# A nanobody against the helical face of an HPt domain

How does a binder grip a surface where small and oily side chains lie among glutamates? The nonpolar patches invite burial, while the charges need water or a polar partner. That was the problem posed by an HPt domain-containing protein from Chromatiaceae. However plausible they seem, all the structures and binding effects here were computed, not measured.

The target: MSPNPVSQFDSLSARDEESALESAGDDAALAAELFEALIMGLPAEIESLRACLGESDWPGLAEYAHQTRGATRYCGVPALDAAIEALERAARASDPLRCSEGLAQVEVQVKRLVEP

The starting nanobody: EVQLVESGGGLVQPGRSLTLSCAASGFTSMTYAMGWYRQAPGKQRELVAAIANERTKYADSVKGRFTISRDNAKNSIYLQMNSLRPEDTALYYCARFQFDPDEPPSIVWGQGTQVTVSS

This is the structural model for those sequences.
Amino acid sequence: MSPNPVSQFDSLSARDEESALESAGDDAALAAELFEALIMGLPAEIESLRACLGESDWPGLAEYAHQTRGATRYCGVPALDAAIEALERAARASDPLRCSEGLAQVEVQVKRLVEP
Amino acid sequence: EVQLVESGGGLVQPGRSLTLSCAASGFTSMTYAMGWYRQAPGKQRELVAAIANERTKYADSVKGRFTISRDNAKNSIYLQMNSLRPEDTALYYCARFQFDPDEPPSIVWGQGTQVTVSS
């Protein structure tokens, strides 16, 4: 079941180790530790996003998406980070369809990152 | 500013147990992982156990013997160490991974607590 290959997020890499290293001040051990922490925390973050979407809690969805970007901006996960940014924007616009599509895309990019 | 204070280290005989505690202060939210690392003399620091929300991860050498837990009300994590072996002798560090939308991510380290397992 392959997604549409022309998705804007699919053109971004799932993992960018050079960017992760730069964000960690060229400390490879730190970059790896930050990435593992992101991976461990993502399932709970996704569950929070789903709960907000299911309750039509657009301010909560925007806040949880914003908080998740605290990690995704800096761990070398450009496709996932862009998908979460788009979800945050959709939530701030209180647009239910864009939020539903945005969360689906976030989940796709998480799978792409953890199930290569 | 986040500070971590470890306690519970000591000298114990092989086969015995210890519980390490790490109290964290100076933060209001704990969205991401905390963990325990250890460093034996002349060795690189290694991950022992990590916890993020409900998920845990353990080094292979401690699986089945060590258990990490968290008490969010006390902003603390714990490491229950059972069936201790001489090879577990090390300085044990608490670590907290900090992610903030407005600041680069960082790791806060405690000062460490010594665990010595000797006959």
């Amino acid at each position: 079941m392959s997604p549409n290959p022309v998705s804007q997020f699919d053109s971004l890499s799932a993992r960018d180790e050079e960017s992760a290293l730069e964000s960690a001040g060229d400390d490879a051990a730190l970059a790896a530790e930050l990435f593992e922490a992101l991976i461990m925390g993502l399932p709970a973050e996704i569950e929070s996003l789903r709960a907000c979407l299911g309750e039509s809690d657009w301010p909560g969805l925007a806040e949880y998406a914003h908080q998740t970007r605290g990690a995704t901006r800096y761990c070398g996960v450009p496709a996932l980070d862009a998908a979460i940014e788009a979800l945050e924007r959709a939530a701030r616009a209180s647009d239910p369809l864009r939020c539903s599509e945005g969360l689906a895309q976030v989940e796709v990019q998480v799978k792409r990152l953890v199930e290569p | 500013e986040v500070q971590l204070v470890e306690s519970g280290g000591g000298l114990v005989q092989p086969g015995r147990s210890l519980t390490l505690s790490c109290a964290a202060s100076g933060f209001t939210s704990m969205t991401y992982a905390m963990g325990w690392y250890r460093q034996a003399p002349g060795k690189q620091r290694e991950l022992v156990a990590a916890i993020a929300n409900e998920r845990t991860k353990y080094a292979d050498s401690v699986k089945g013997r060590f258990t990490i837990s968290r008490d969010n009300a006390k902003n603390s994590i714990y490491l229950q160490m059972n069936s201790l072996r001489p090879e577990d002798t090390a300085l044990y560090y608490c670590a907290r991974f900090q992610f903030d939308p407005d600041e680069p991510p960082s790791i806060v380290w405690g000062q460490g607590t010594q665990v010595t397992v000797s006959s």

Numbering runs sequentially along each chain, not by an antibody scheme. A script chose the changes, and each mutant was built on and compared with the reference, the best design so far.

## The CDR3 aromatics and the neighbouring loops

We begin with F to L at position 97, which, if adopted, was predicted to hold the target far more weakly. The binder's F97, in CDR3, had rested against target E33, L34 and A37. The mutant could not be placed reliably, so we cannot say why another hydrophobic residue served so poorly.

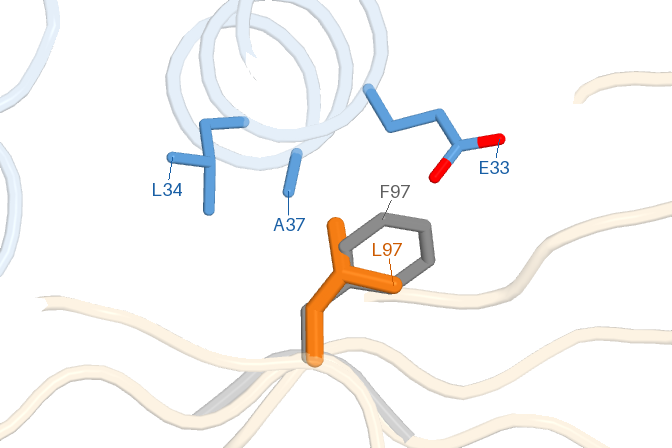
F to L at position 97 beside target E33, L34 and A37, with the old side chain gray, the new one orange and the target blue. Each close-up shows one of several predicted models, with close polar atoms joined by dashes; the discussion ignores those that don't recur across predictions.

What Y to R at position 32 and R to F at position 55 produced was weaker predicted binding. The binder's Y32 had grazed target E45, and its R55 had leaned on target P43. No dependable structure emerged to show which change mattered.

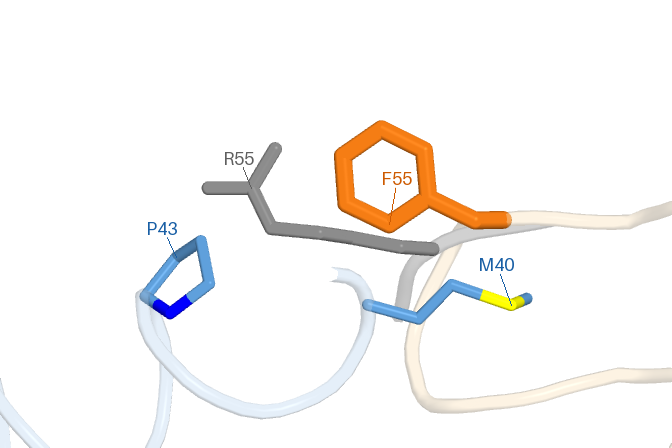
R to F at position 55, near target M40 and P43.

Under F to T at position 97 and F to I at position 99, modelled binding was far worse. The binder's F99 had bridged two helices, touching target L34, A37, G70 and A71. Such small neighbours as glycine and alanine plausibly leave room for a broad ring, but both rings went at once, and the new arrangement was uncertain.

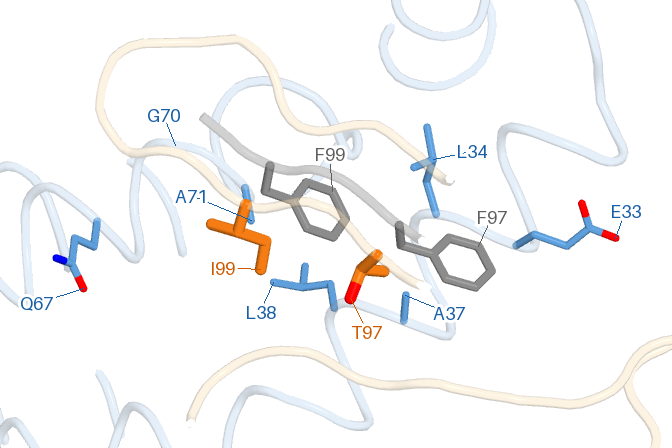
F to T at position 97 and F to I at position 99, with target E33, L34, A37, G70 and A71.

The verdict on A to V at position 33 was higher predicted affinity. In CDR1, alanine had scarcely reached target A37, whereas valine settled against it, its two extra carbons probably filling a small nonpolar gap. This mutant became the reference.

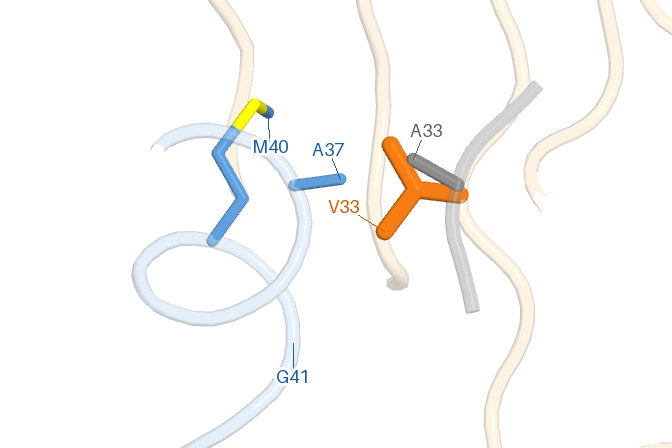
A to V at position 33, facing target A37, M40 and G41.

The prediction placed K to Q at position 57 with P to H at position 101 below the reference. The binder's K57 had formed a salt bridge with target E36 and lain on M40. Its P101 had met target H66, Q67 and G70, with a backbone hydrogen bond to R73. Losing the charge or the rigid ring could have hurt, but the mutant's position remained unresolved.

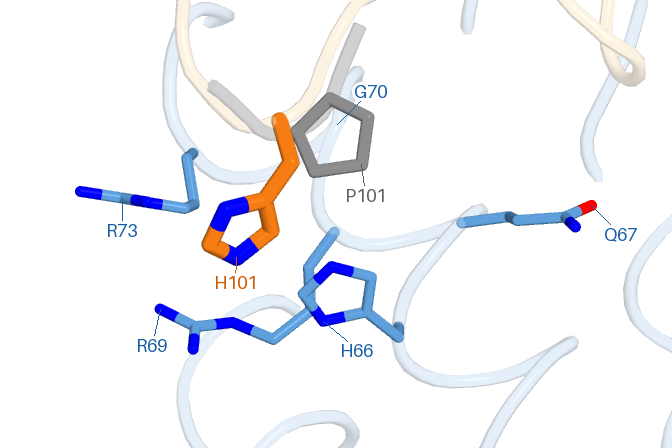
P to H at position 101, among target H66, Q67, G70 and R73.

There was reason to expect stronger binding from T to P at position 31 with R to V at position 55. Proline gave up threonine's hydrogen bond to target E45 and only brushed A44 and E45, while valine kept arginine's contact with target P43. These contacts did not explain the gain, although proline may have stiffened CDR1. Both changes were carried forward.

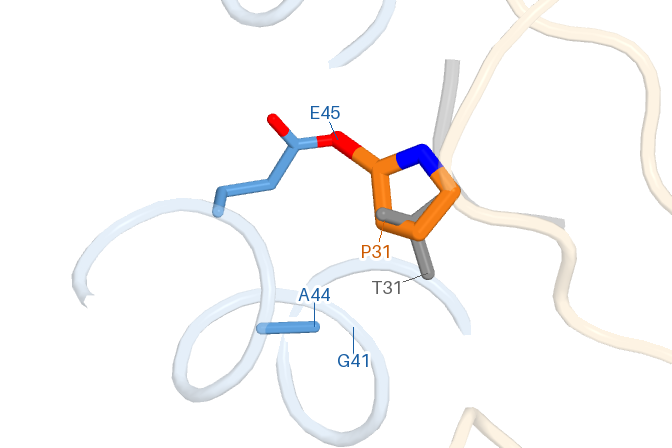
T to P at position 31, near target G41, A44 and E45.

## Around target A37 and Y74

Had F to V at position 97 been adopted, the target would have been held about as tightly, by prediction. Valine kept the contact with target A37 but lost E33. Elsewhere, binder Y32 gained a hydrogen bond to target E45, and binder I107 and W109 reached target L34 and E33, respectively. Those gains may have compensated. Leucine had fared far worse in an earlier background, so size alone could not explain this position. The reference kept F97.

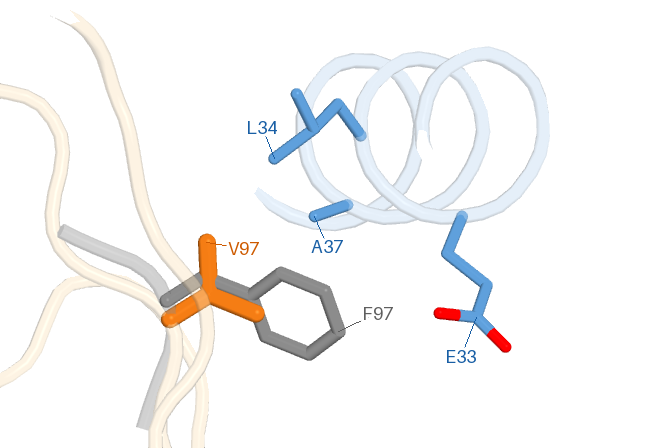
F to V at position 97, against target E33, L34 and A37.

What came of F to W at position 97 with F to L at position 99 was far weaker computed binding. The phenylalanines had together covered target E33, L34, A37, G70 and A71. Crowding at one position or a gap at the other was conceivable, but there was no trustworthy structure to inspect.

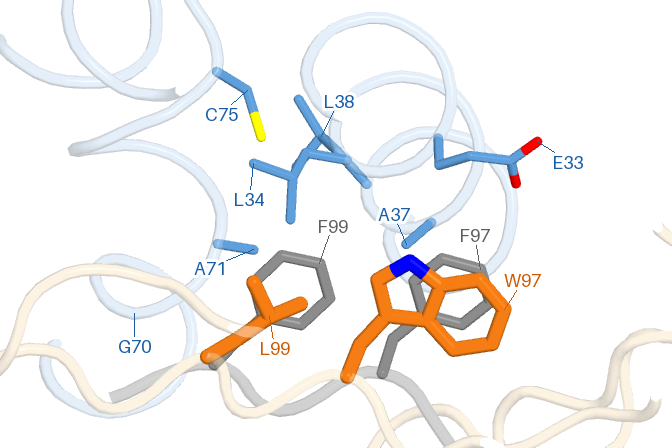
F to W at position 97 and F to L at position 99, with target E33, L34, A37, G70 and A71.

With V to K at position 33 and A to Y at position 52, predicted binding was worse. Lysine retained target A37 and added M40; tyrosine retained target M40, added G41 and hydrogen-bonded to E45. Notice that more contact brought no benefit. Perhaps lysine paid to shed water beside nonpolar residues, or tyrosine was too bulky.

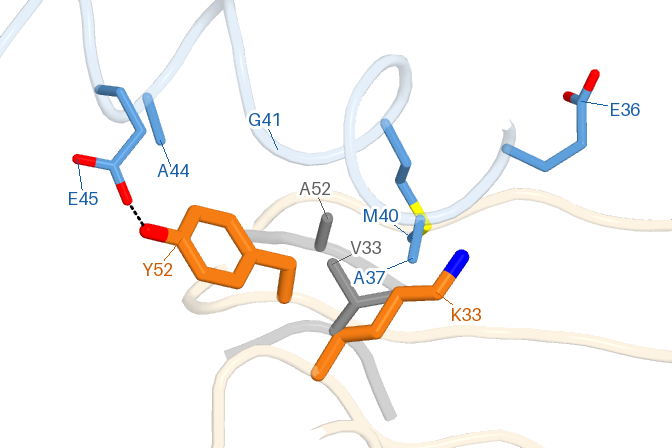
V to K at position 33 and A to Y at position 52, along target A37, M40, G41 and E45.

P to S at position 101 with P to Q at position 105 registered as a large loss of predicted affinity. The binder's P101 had made backbone hydrogen bonds to target R73 and Y74, and its P105 had nestled against target L34 and Y74. The prolines may have held CDR3 in shape, though the mutant gave no clear binding geometry.

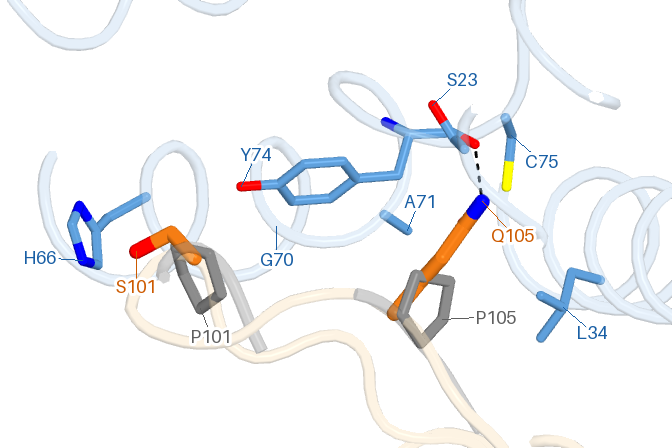
P to S at position 101 and P to Q at position 105, near target L34, H66, G70 and Y74.

The calculation put F to L at position 99 with D to R at position 102 far below the reference. Binder F99 had spanned both helices, whereas binder D102 had merely skimmed target Y74. That made the ring the likelier loss, but the mutant's contacts were uncertain, and the charge reversal could also have mattered.

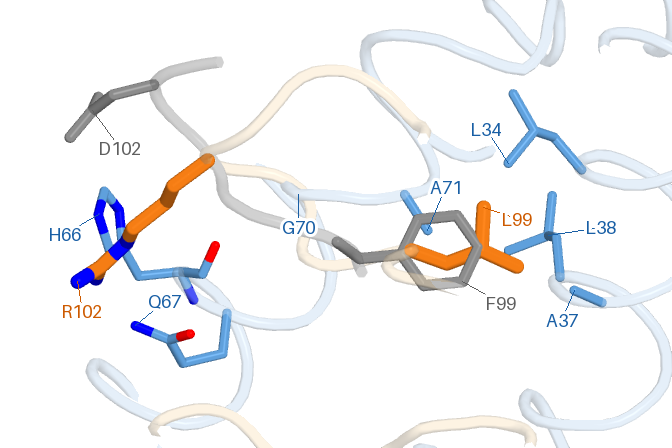
F to L at position 99 and D to R at position 102, laid onto the reference pose near target L34, A37, G70 and A71.

## The edges of the site and the centre between them

There was reason to expect that N to I at position 53 made binding neither stronger nor weaker. Both side chains rested on target A44, suggesting that this contact cared little about polarity. Asparagine stayed.

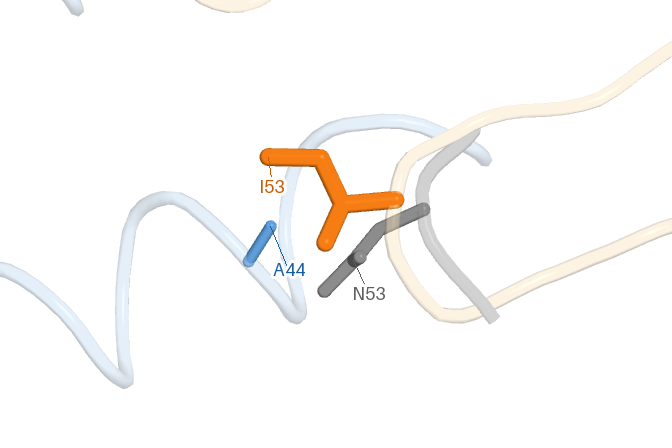
N to I at position 53, beside target A44.

Adopting F to L at position 99 with P to D at position 105 would have greatly loosened the predicted grip. Both original residues had touched target L34, an unpromising neighbour for a carboxylate. No reliable pose was found. Every mutant lacking binder F99 had fared far worse, though always with a second change.

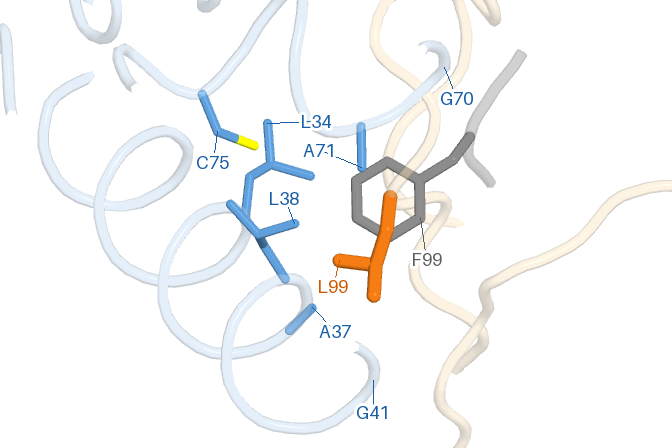
F to L at position 99, laid onto the reference pose among target L34, A37, G70 and A71.

What E to S at position 103 produced was essentially unaltered modelled binding. A glancing contact with target Y74 became a backbone hydrogen bond, which perhaps only replaced one with water. The change was not kept.

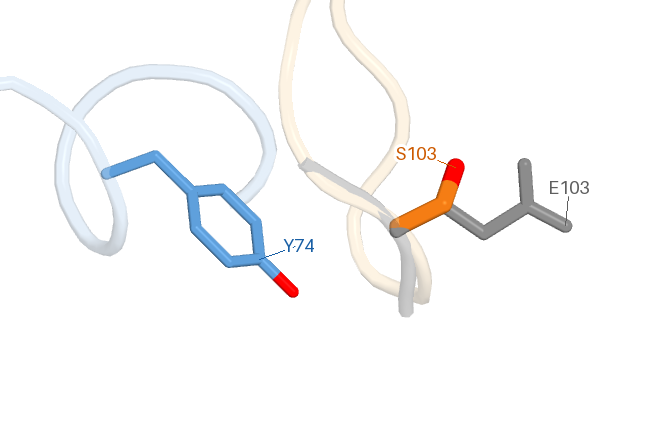
E to S at position 103, beside target Y74.

Under N to F at position 53 and K to S at position 57, computed binding was worse. Phenylalanine hardly reached target A44, where asparagine had rested. Serine still touched target M40 but lost the salt bridge to E36, a plausible cost, even though binder I107 and W109 picked up target L34 and E33.

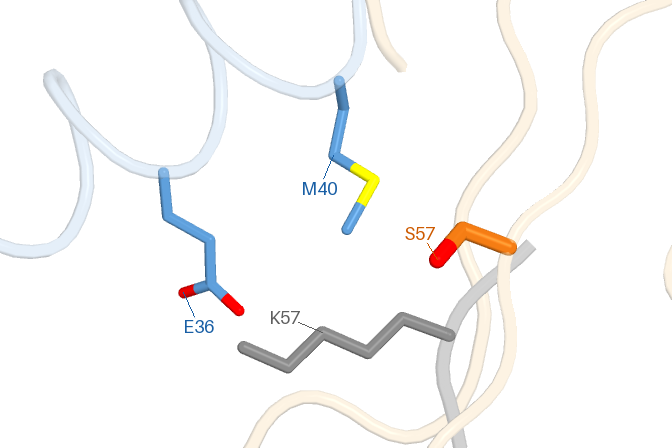
K to S at position 57, with target E36 and M40.

The verdict on M to R at position 30 with Y to N at position 32 was a large gain in predicted affinity. Methionine had only grazed target Q67. Arginine lay against target E45 and Y64, forming a salt bridge with E45 and a hydrogen bond with S48. Binder P31 also gained target G41 and A71, while binder P101 lost target Q67. Position 32 had no steady contact before or after, so arginine's reach and charge seemed the likelier cause, though neither change was tested alone. This pair entered the reference.

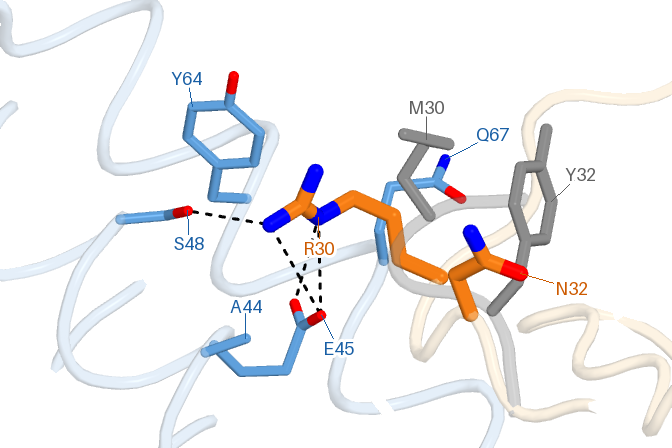
M to R at position 30 and Y to N at position 32, near target E45, S48, Y64 and Q67.

The prediction ranked F to R at position 97 with D to L at position 100 far below that reference. Arginine kept target A37 and turned the ring's contact with E33 into a salt bridge; leucine, like aspartate, only brushed target G70 and Y74. But binder P101 lost its contact with target G70 and its backbone hydrogen bond to Y74, suggesting that CDR3 had been disturbed.

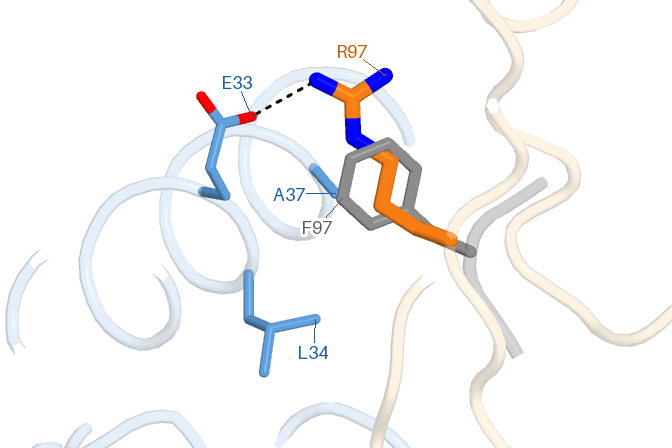
F to R at position 97, against target E33, L34 and A37.

## The whole interface

The best design carried M to R at position 30, T to P at 31, Y to N at 32, A to V at 33 and R to V at 55. It was predicted to bind far better than the start, with a confidently modelled interface.

Its sequence: EVQLVESGGGLVQPGRSLTLSCAASGFTSRPNVMGWYRQAPGKQRELVAAIANEVTKYADSVKGRFTISRDNAKNSIYLQMNSLRPEDTALYYCARFQFDPDEPPSIVWGQGTQVTVSS

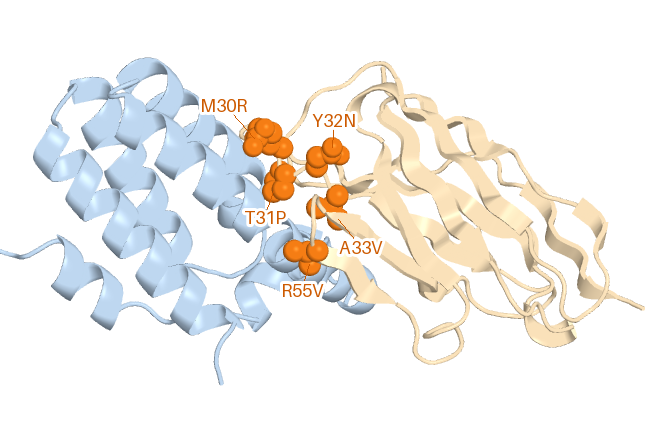
The final complex, with the target pale blue, the binder pale orange and the side chains that differ from the start as orange spheres.

So what did this target want? In CDR3, the predictions favored phenylalanine at 99, over target A37, G70 and A71, and prolines at 101 and 105, near target Y74. They favored keeping phenylalanine at 97, where valine was the only replacement tolerated. They also favored valine at 33 against target A37, and positive side chains at 30 and 57 facing target E45 and E36. Proline at 31 and valine at 55 helped as a pair. Of these positions, only 33 and 97 were ever changed alone.

The predictions disfavored leucine at 97 and combinations that removed binder F99, K57 or those CDR3 prolines, or put lysine at 33 with tyrosine at 52. Overall, they favored a snug nonpolar centre, with charges paired at its edges.